The target is the DUF6985 domain-containing protein from Enterocloster clostridioformis.

Target sequence: MNSNEIEDMSITIKMFGRQYTISLIFRLRENAGSACITPEMVAAAKKFSENINVKIAEATTAIRHFYETEVKDRAEDGFCEYSKLCTSADLCKVVKPSRIYIDDVNDGNTSEVFLGFIFECSWNKDGFAIRYDSDGNIVGVGTAAIME

Starting minibinder: MEELLEEKVRELVEELRRRLPPSVRLKAYPLREGYLLFVKLDGEAMLYYISSENFTIDAIIPADSENSRIVERIVERYRRELRRLGRRYRRRR

Folding the sequences together gives this model.
Amino acid sequence: MNSNEIEDMSITIKMFGRQYTISLIFRLRENAGSACITPEMVAAAKKFSENINVKIAEATTAIRHFYETEVKDRAEDGFCEYSKLCTSADLCKVVKPSRIYIDDVNDGNTSEVFLGFIFECSWNKDGFAIRYDSDGNIVGVGTAAIME
Amino acid sequence: MEELLEEKVRELVEELRRRLPPSVRLKAYPLREGYLLFVKLDGEAMLYYISSENFTIDAIIPADSENSRIVERIVERYRRELRRLGRRYRRRR
């Protein structure tokens, strides 16, 4: 186990017409252990979990949009042509869900919880990520760097 | 009071370990004001939040299969016990 993470918790989801086992990770402060997890982080995780199918559909839409606008025309990356990704199920050819992070951006005076839905993808070795606020609204898409 | 909650969580984990197959993965993670209880059985993950603030057990990821219904039944018994415990201590808080 990474010292900045609780022991690996995994859940099963259905996405892109396939079943995946992905990690659920509460991000820990350095040397703090599980005590750094706040009730607000737990509430955000619950809300996300309760709406998981909606969140998967939203993520699928966001990934498809990103692929169509930023990815499909870059031949040097070995991507399939856009026409070969006709359905959301075709996304499984270029992207795979990996993990969900729950984290707190802030200091001790405010609790600003966010979530990240993290994917491995064929177009970037650093992967793809969707960042959500604590209410479950998408606030960013890009590489894993948006989780900083 | 914090020791009473810890004792109940320990009892819950021990009962789950006793009543479930040895392949089950169980872990209770102490939080500042409660515990996260993770249960994985036959590929199904369940996650519960046990609050020392409210003396509640909240299903973050509930049991969803027939094979895991025993987990929910055991958890529900402890949920009731915690509610009783919480009523006794609420007069101070």

Every structure and outcome here is a model's prediction, and none comes from a binding measurement.

## Mutant 1: positions 32, 49 and 60

With glutamine in place of Arg32, phenylalanine in place of Tyr49 and valine in place of Ile60, the binder is far less likely to bind, by the model. Originally, Arg32 grazes target Ala35, Tyr49 rests on target Val42, and Ile60 covers the target's helical Val42, Ala45 and Lys46. The mutant has no reliable pose, so no single edit can be blamed. The starting design remains the current lead.

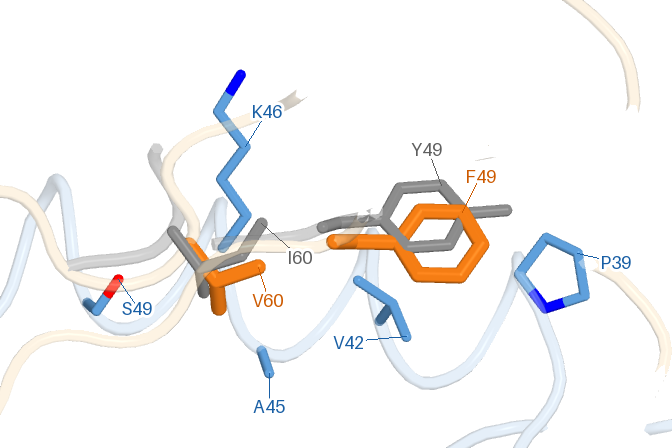
Valine at 60 and phenylalanine at 49 near target Val42, Ala45 and Lys46, with old side chains gray, new ones orange and target residues blue. Dashes in these pictures mark polar contacts in a single prediction; the text goes by what most predictions agree on, which may be fewer bonds.

## Mutant 2: position 28

Leucine in place of Ala28, in the binder's first strand, leaves predicted affinity about the same. Neither side chain keeps steady contact with the target, although binder Pro30 gains a backbone hydrogen bond to target Ala35. The edit is dropped.

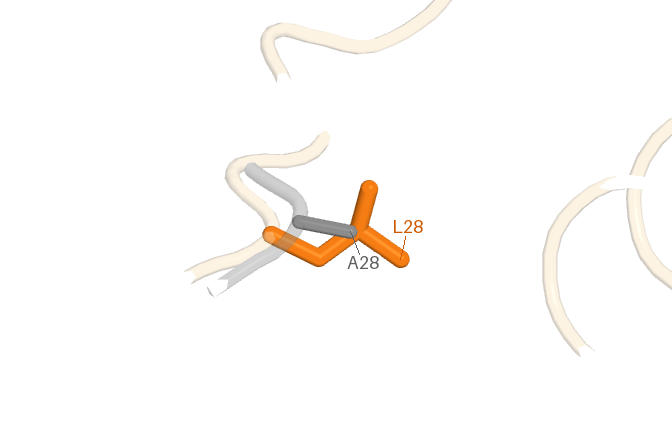
Leucine at 28, with no target residue close enough to draw.

## Mutant 3: positions 30, 43 and 60

Lysine in place of Pro30, asparagine in place of Gly43 and phenylalanine in place of Ile60 underperform badly in silico. In the current lead, Pro30's backbone bonds to target Ser34 and Gly43 brushes target Thr12. A rigid ring at 60 may crowd the target helix, but the model finds no dependable complex to check this against.

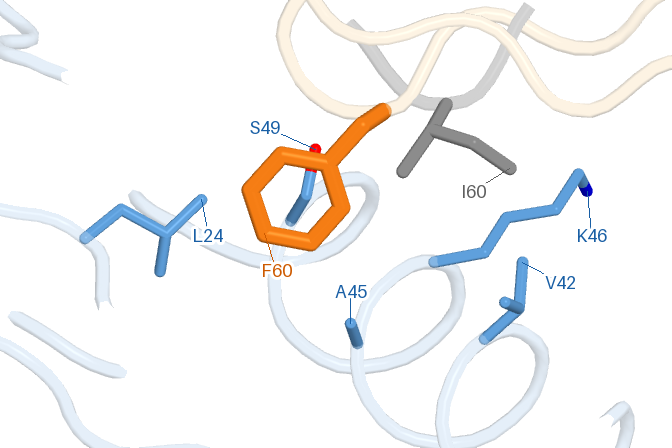
Phenylalanine at 60 near target Leu24, Val42, Ala45 and Lys46.

## Mutant 4: position 38

With tyrosine in place of Phe38, predicted affinity is higher. The second-strand ring still packs against target Met9, and now also hydrogen-bonds to both the backbone and side chain of target Ser10. The added hydroxyl probably helps by finding polar partners without sacrificing the hydrophobic contact. Binder Lys27 also gains a salt bridge to target Asp8, while Leu36 leaves target Val42. This becomes the current lead.

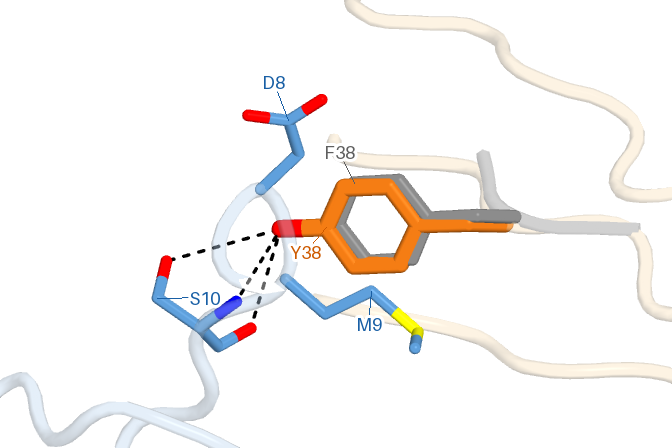
Tyrosine at 38 beside target Asp8, Met9 and Ser10.

## Mutant 5: position 45

Aspartate in place of Ala45 lowers predicted affinity. This third-strand residue still touches target Ile11 and adds a hydrogen bond to the backbone of target Thr12. Holding a charge against a hydrophobic side chain may cost more than that bond repays, and alanine stays.

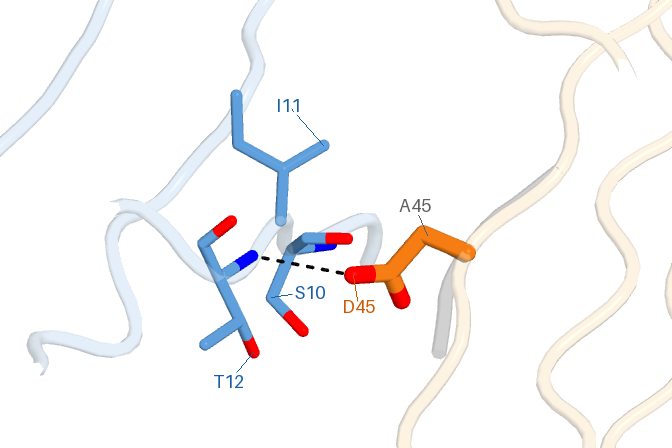
Aspartate at 45 with target Ser10, Ile11 and Thr12.

## Mutant 6: positions 27, 29 and 60

Histidine in place of Lys27, glutamate in place of Tyr29 and glutamate in place of Ile60 make the binder much less likely to bind, by the model. No trustworthy pose emerges. The edits remove the lysine paired with target Asp8 and put charges where Tyr29 covered target Ile6 and Met9 and Ile60 covered the target helix. Any of these could be responsible.

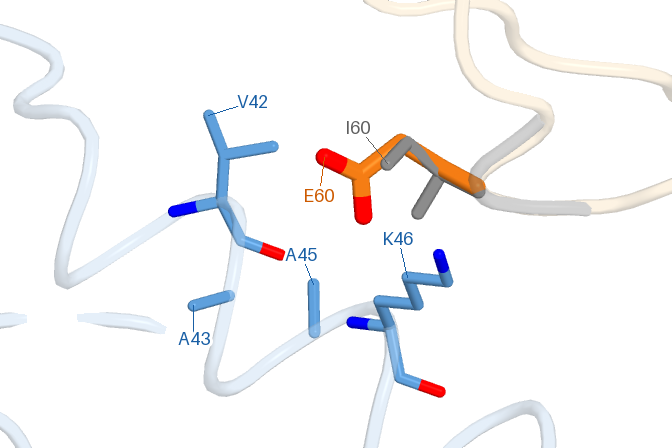
Glutamate at 60, laid onto the earlier design's pose, near target Val42, Ala45 and Lys46.

## Mutant 7: positions 31 and 43

Valine in place of Leu31 and asparagine in place of Gly43 outperform the current lead in silico. Both positions keep their contacts, 31 packing on target Ile37 and 43 bonding through its backbone to target Thr12. The gain appears next door, where binder Arg32 forms backbone hydrogen bonds with target Ala35 and Ile37 and lies against Thr38. Valine favors extended backbones and may settle this stretch, though neither edit is tested alone. Both are carried forward.

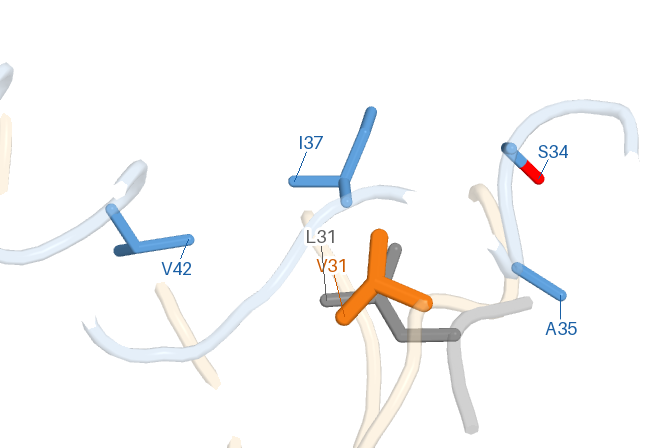
Valine at 31 near target Ser34, Ala35, Ile37 and Val42.

## Mutant 8: positions 30, 32 and 38

Predicted affinity is much lower with arginine in place of Pro30, glutamate in place of Arg32 and leucine in place of Tyr38. The binder shifts. Leu38 still meets target Met9 but cannot hydrogen-bond to Ser10, and Arg30 loses proline's backbone bonds to target Ser34 and Ala35. Glu32 packs on target Cys36, Thr38 and Pro39, but the binder's Lys27 salt bridge breaks. The current lead stands.

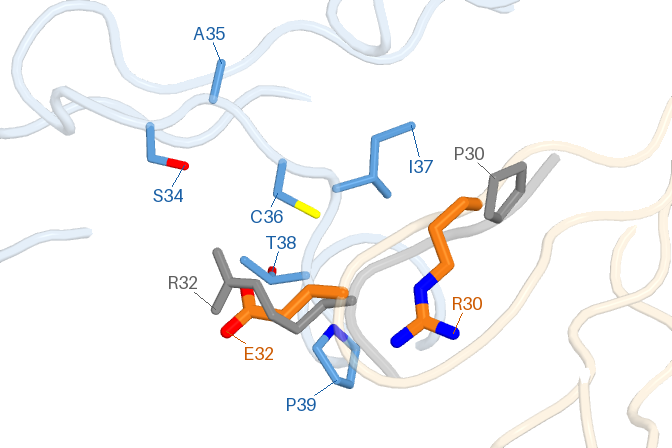
Glutamate at 32 and arginine at 30 along target Ser34 to Pro39.

## Mutant 9: position 45

Aspartate in place of Ala45, now on the newer background, leaves predicted affinity essentially unchanged. This time it leaves target Ile11 and hydrogen-bonds to Ser10, a more natural partner for a carboxylate. Binder Ile61 takes over Ile11, while Lys27 loses its salt bridge. These changes may cancel, and the edit is not kept.

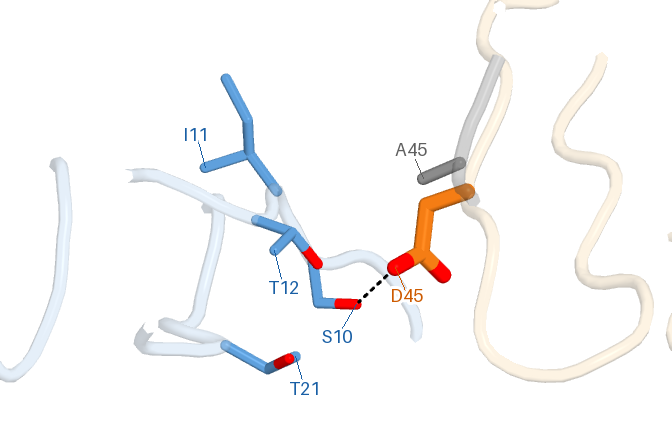
Aspartate at 45 near target Ser10, Ile11, Thr12 and Thr21.

## Mutant 10: positions 32 and 49

With lysine in place of Arg32 and lysine in place of Tyr49, the binder underperforms severely in silico. The model cannot place it with confidence. The first edit preserves charge beside the target's Ala35 to Thr38 loop, whereas the second replaces a ring on target Val42 with a charged chain. That makes 49 the likelier culprit, without proving it.

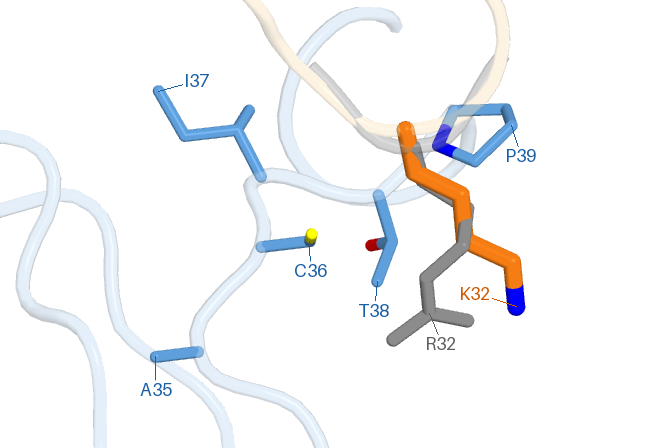
Lysine at 32 beside target Ala35 to Pro39.

## Mutant 11: positions 27, 59 and 60

Arginine in place of Lys27, tryptophan in place of Ala59 and methionine in place of Ile60 give lower predicted affinity. Met60 reproduces isoleucine's contacts with the target helix, and Trp59 finds no steady partner. Arg27 loses the salt bridge to target Asp8, suggesting that positive charge alone is not enough. Binder Leu36 and Ala45 also lose hydrophobic contacts, and none of the edits is kept.

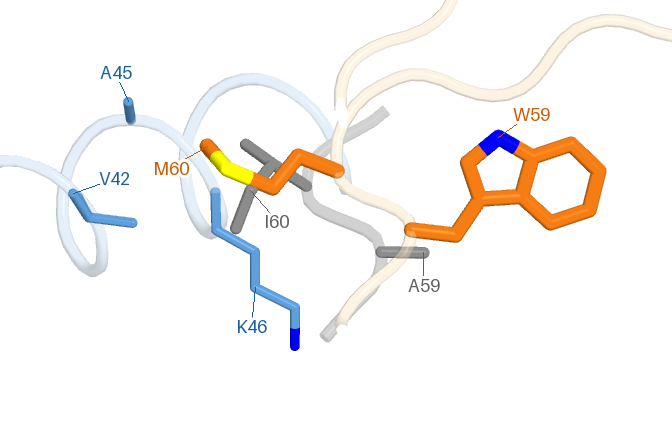
Methionine at 60 and tryptophan at 59 near target Val42, Ala45 and Lys46.

## Mutant 12: positions 32, 59 and 60

Given glutamate in place of Arg32, proline in place of Ala59 and valine in place of Ile60, the binder is more likely to bind, by the model. Glu32 keeps the backbone bond to target Ile37, loses the one to Ala35, and extends its packing from Thr38 to Cys36 and Pro39. Pro59's backbone bonds to target Lys46, which alanine only grazed. The shorter Val60 gives up target Val42 but holds Ala45, Lys46 and Ser49. Binder Tyr29 also gains a hydrogen bond to target Asp8.

Credit cannot be divided, and all three edits enter the current lead. Glu32 and Val60 each appeared in a poor mutant earlier, so an edit should not be judged by its company.

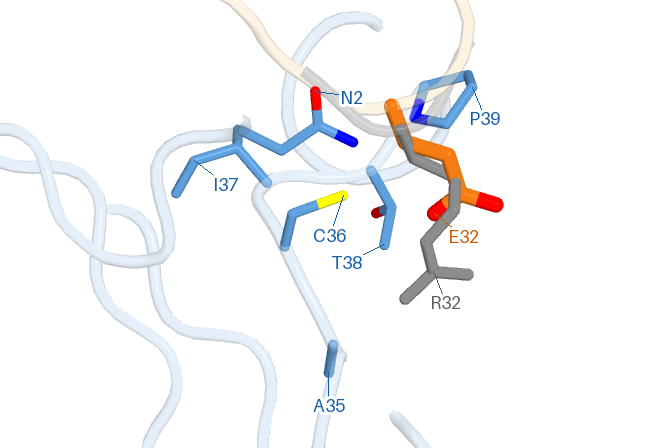
Glutamate at 32 with target Asn2 and Ala35 to Pro39.

## Mutant 13: positions 30 and 38

Arginine in place of Pro30 and leucine in place of Tyr38 sharply lower predicted affinity. The pose moves, and position 30 trades target Asn2 and Ser3 for Ser34 and Ala35. Leu38 again lacks the bonds to target Ser10, and binder Arg25, Lys27 and Tyr29 all lose their polar links to target Asp8. This pair probably explains mutant 8 as well.

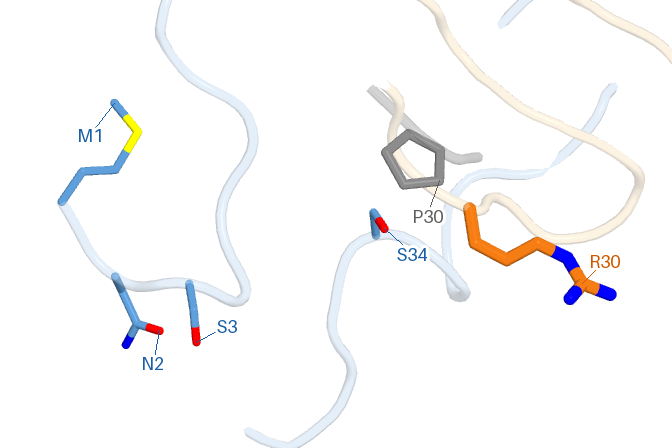
Arginine at 30 near target Met1, Asn2, Ser3 and Ser34.

## Mutant 14: positions 29 and 45

Tryptophan in place of Tyr29 and phenylalanine in place of Ala45 underperform by a wide margin in silico. Both larger rings find contacts, Trp29 with target Glu5, Ile6, Met9 and Ser34, and Phe45 with target Ser10 and Ile11. However, position 29 loses its hydrogen bond to target Asp8, and Tyr38 loses its bond to the target Ser10 side chain. The bulk may disturb these polar pairings.

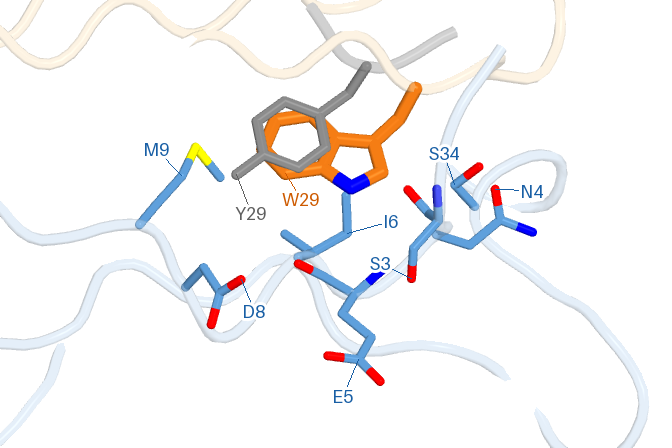
Tryptophan at 29 among target Glu5, Ile6, Asp8, Met9 and Ser34.

## Mutant 15: position 29

With only glutamate in place of Tyr29, predicted affinity is far lower. Tyrosine covers target Ile6, Asp8 and Met9 and hydrogen-bonds to Asp8, whereas glutamate reaches just Ile6. The binder's Lys27 salt bridge also disappears. Lost ring packing and repulsion from target Asp8 are both plausible causes.

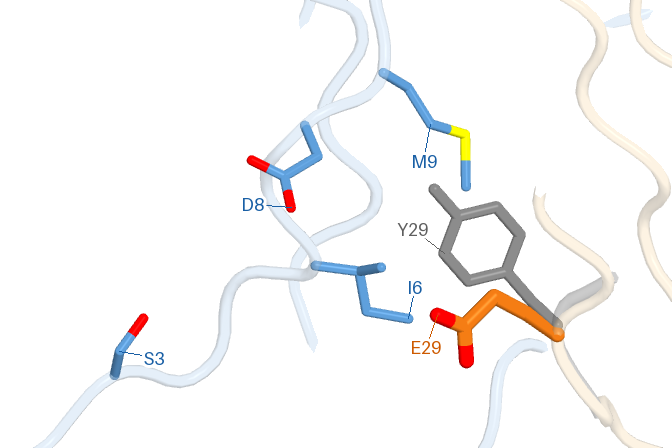
Glutamate at 29 near target Ser3, Ile6, Asp8 and Met9.

## Mutant 16: positions 27, 40 and 61

Tyrosine in place of Lys27, aspartate in place of Lys40 and serine in place of Ile61 leave the binder far less likely to bind, by the model. No convincing pose remains. Lys27 had paired with target Asp8, Lys40 had bonded to target Ser10, and Ile61 had lightly touched target Ile11, Leu24 and Ser49. Losing both lysines near the acidic target segment may matter most.

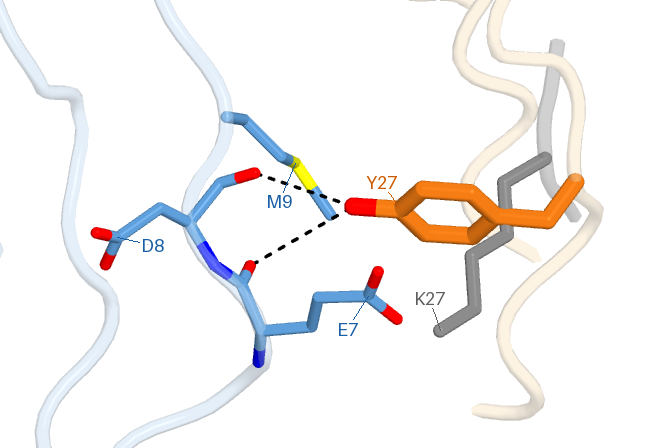
Tyrosine at 27 beside target Glu7, Asp8 and Met9.

## What the predictions favor

The best design overall is mutant 12, which far outperforms the start in silico and has a confidently modelled interface. It carries Val31, Glu32, Tyr38, Asn43, Pro59 and Val60.

Final sequence: MEELLEEKVRELVEELRRRLPPSVRLKAYPVEEGYLLYVKLDNEAMLYYISSENFTIDPVIPADSENSRIVERIVERYRRELRRLGRRYRRRR

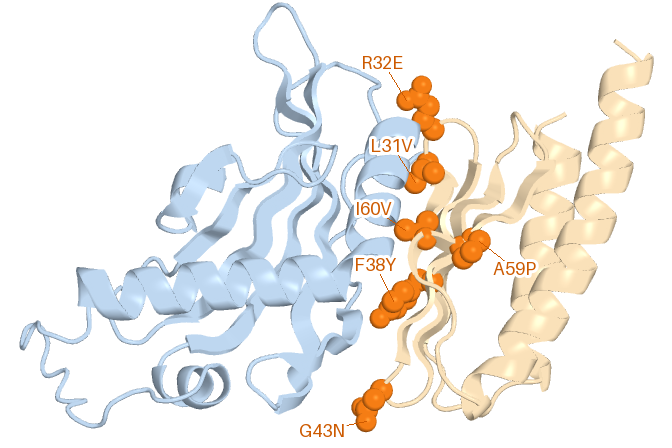
The final complex, with the target pale blue, the binder pale orange and side chains that differ from the start as orange spheres.

Along target Ile6 to Ser10, the predictions favor binder tyrosines at 29 and 38, each combining ring packing with hydrogen bonding. These two have the clearest single-edit support. Arg25 and Lys27 add links to target Asp8, and Lys40 to target Ser10.

At the target's Cys36 to Pro39 loop, the model prefers the binder's Val31 and Glu32, which supply close packing and a backbone bond. Binder Leu36, Leu47 and Tyr49 provide hydrophobic cover for target Phe26 and Val42, while Pro59 and a compact aliphatic residue at 60 suit the target helix. A small alanine at 45 suffices against target Ile11.

The predictions argue against an acid at 29 and show no benefit from one at 45. With less certainty, because the edits came in groups, they also disfavor replacing Lys27 or Tyr49, pairing Arg30 with Leu38, enlarging 29 and 45 together, and putting a ring or a charge at 60.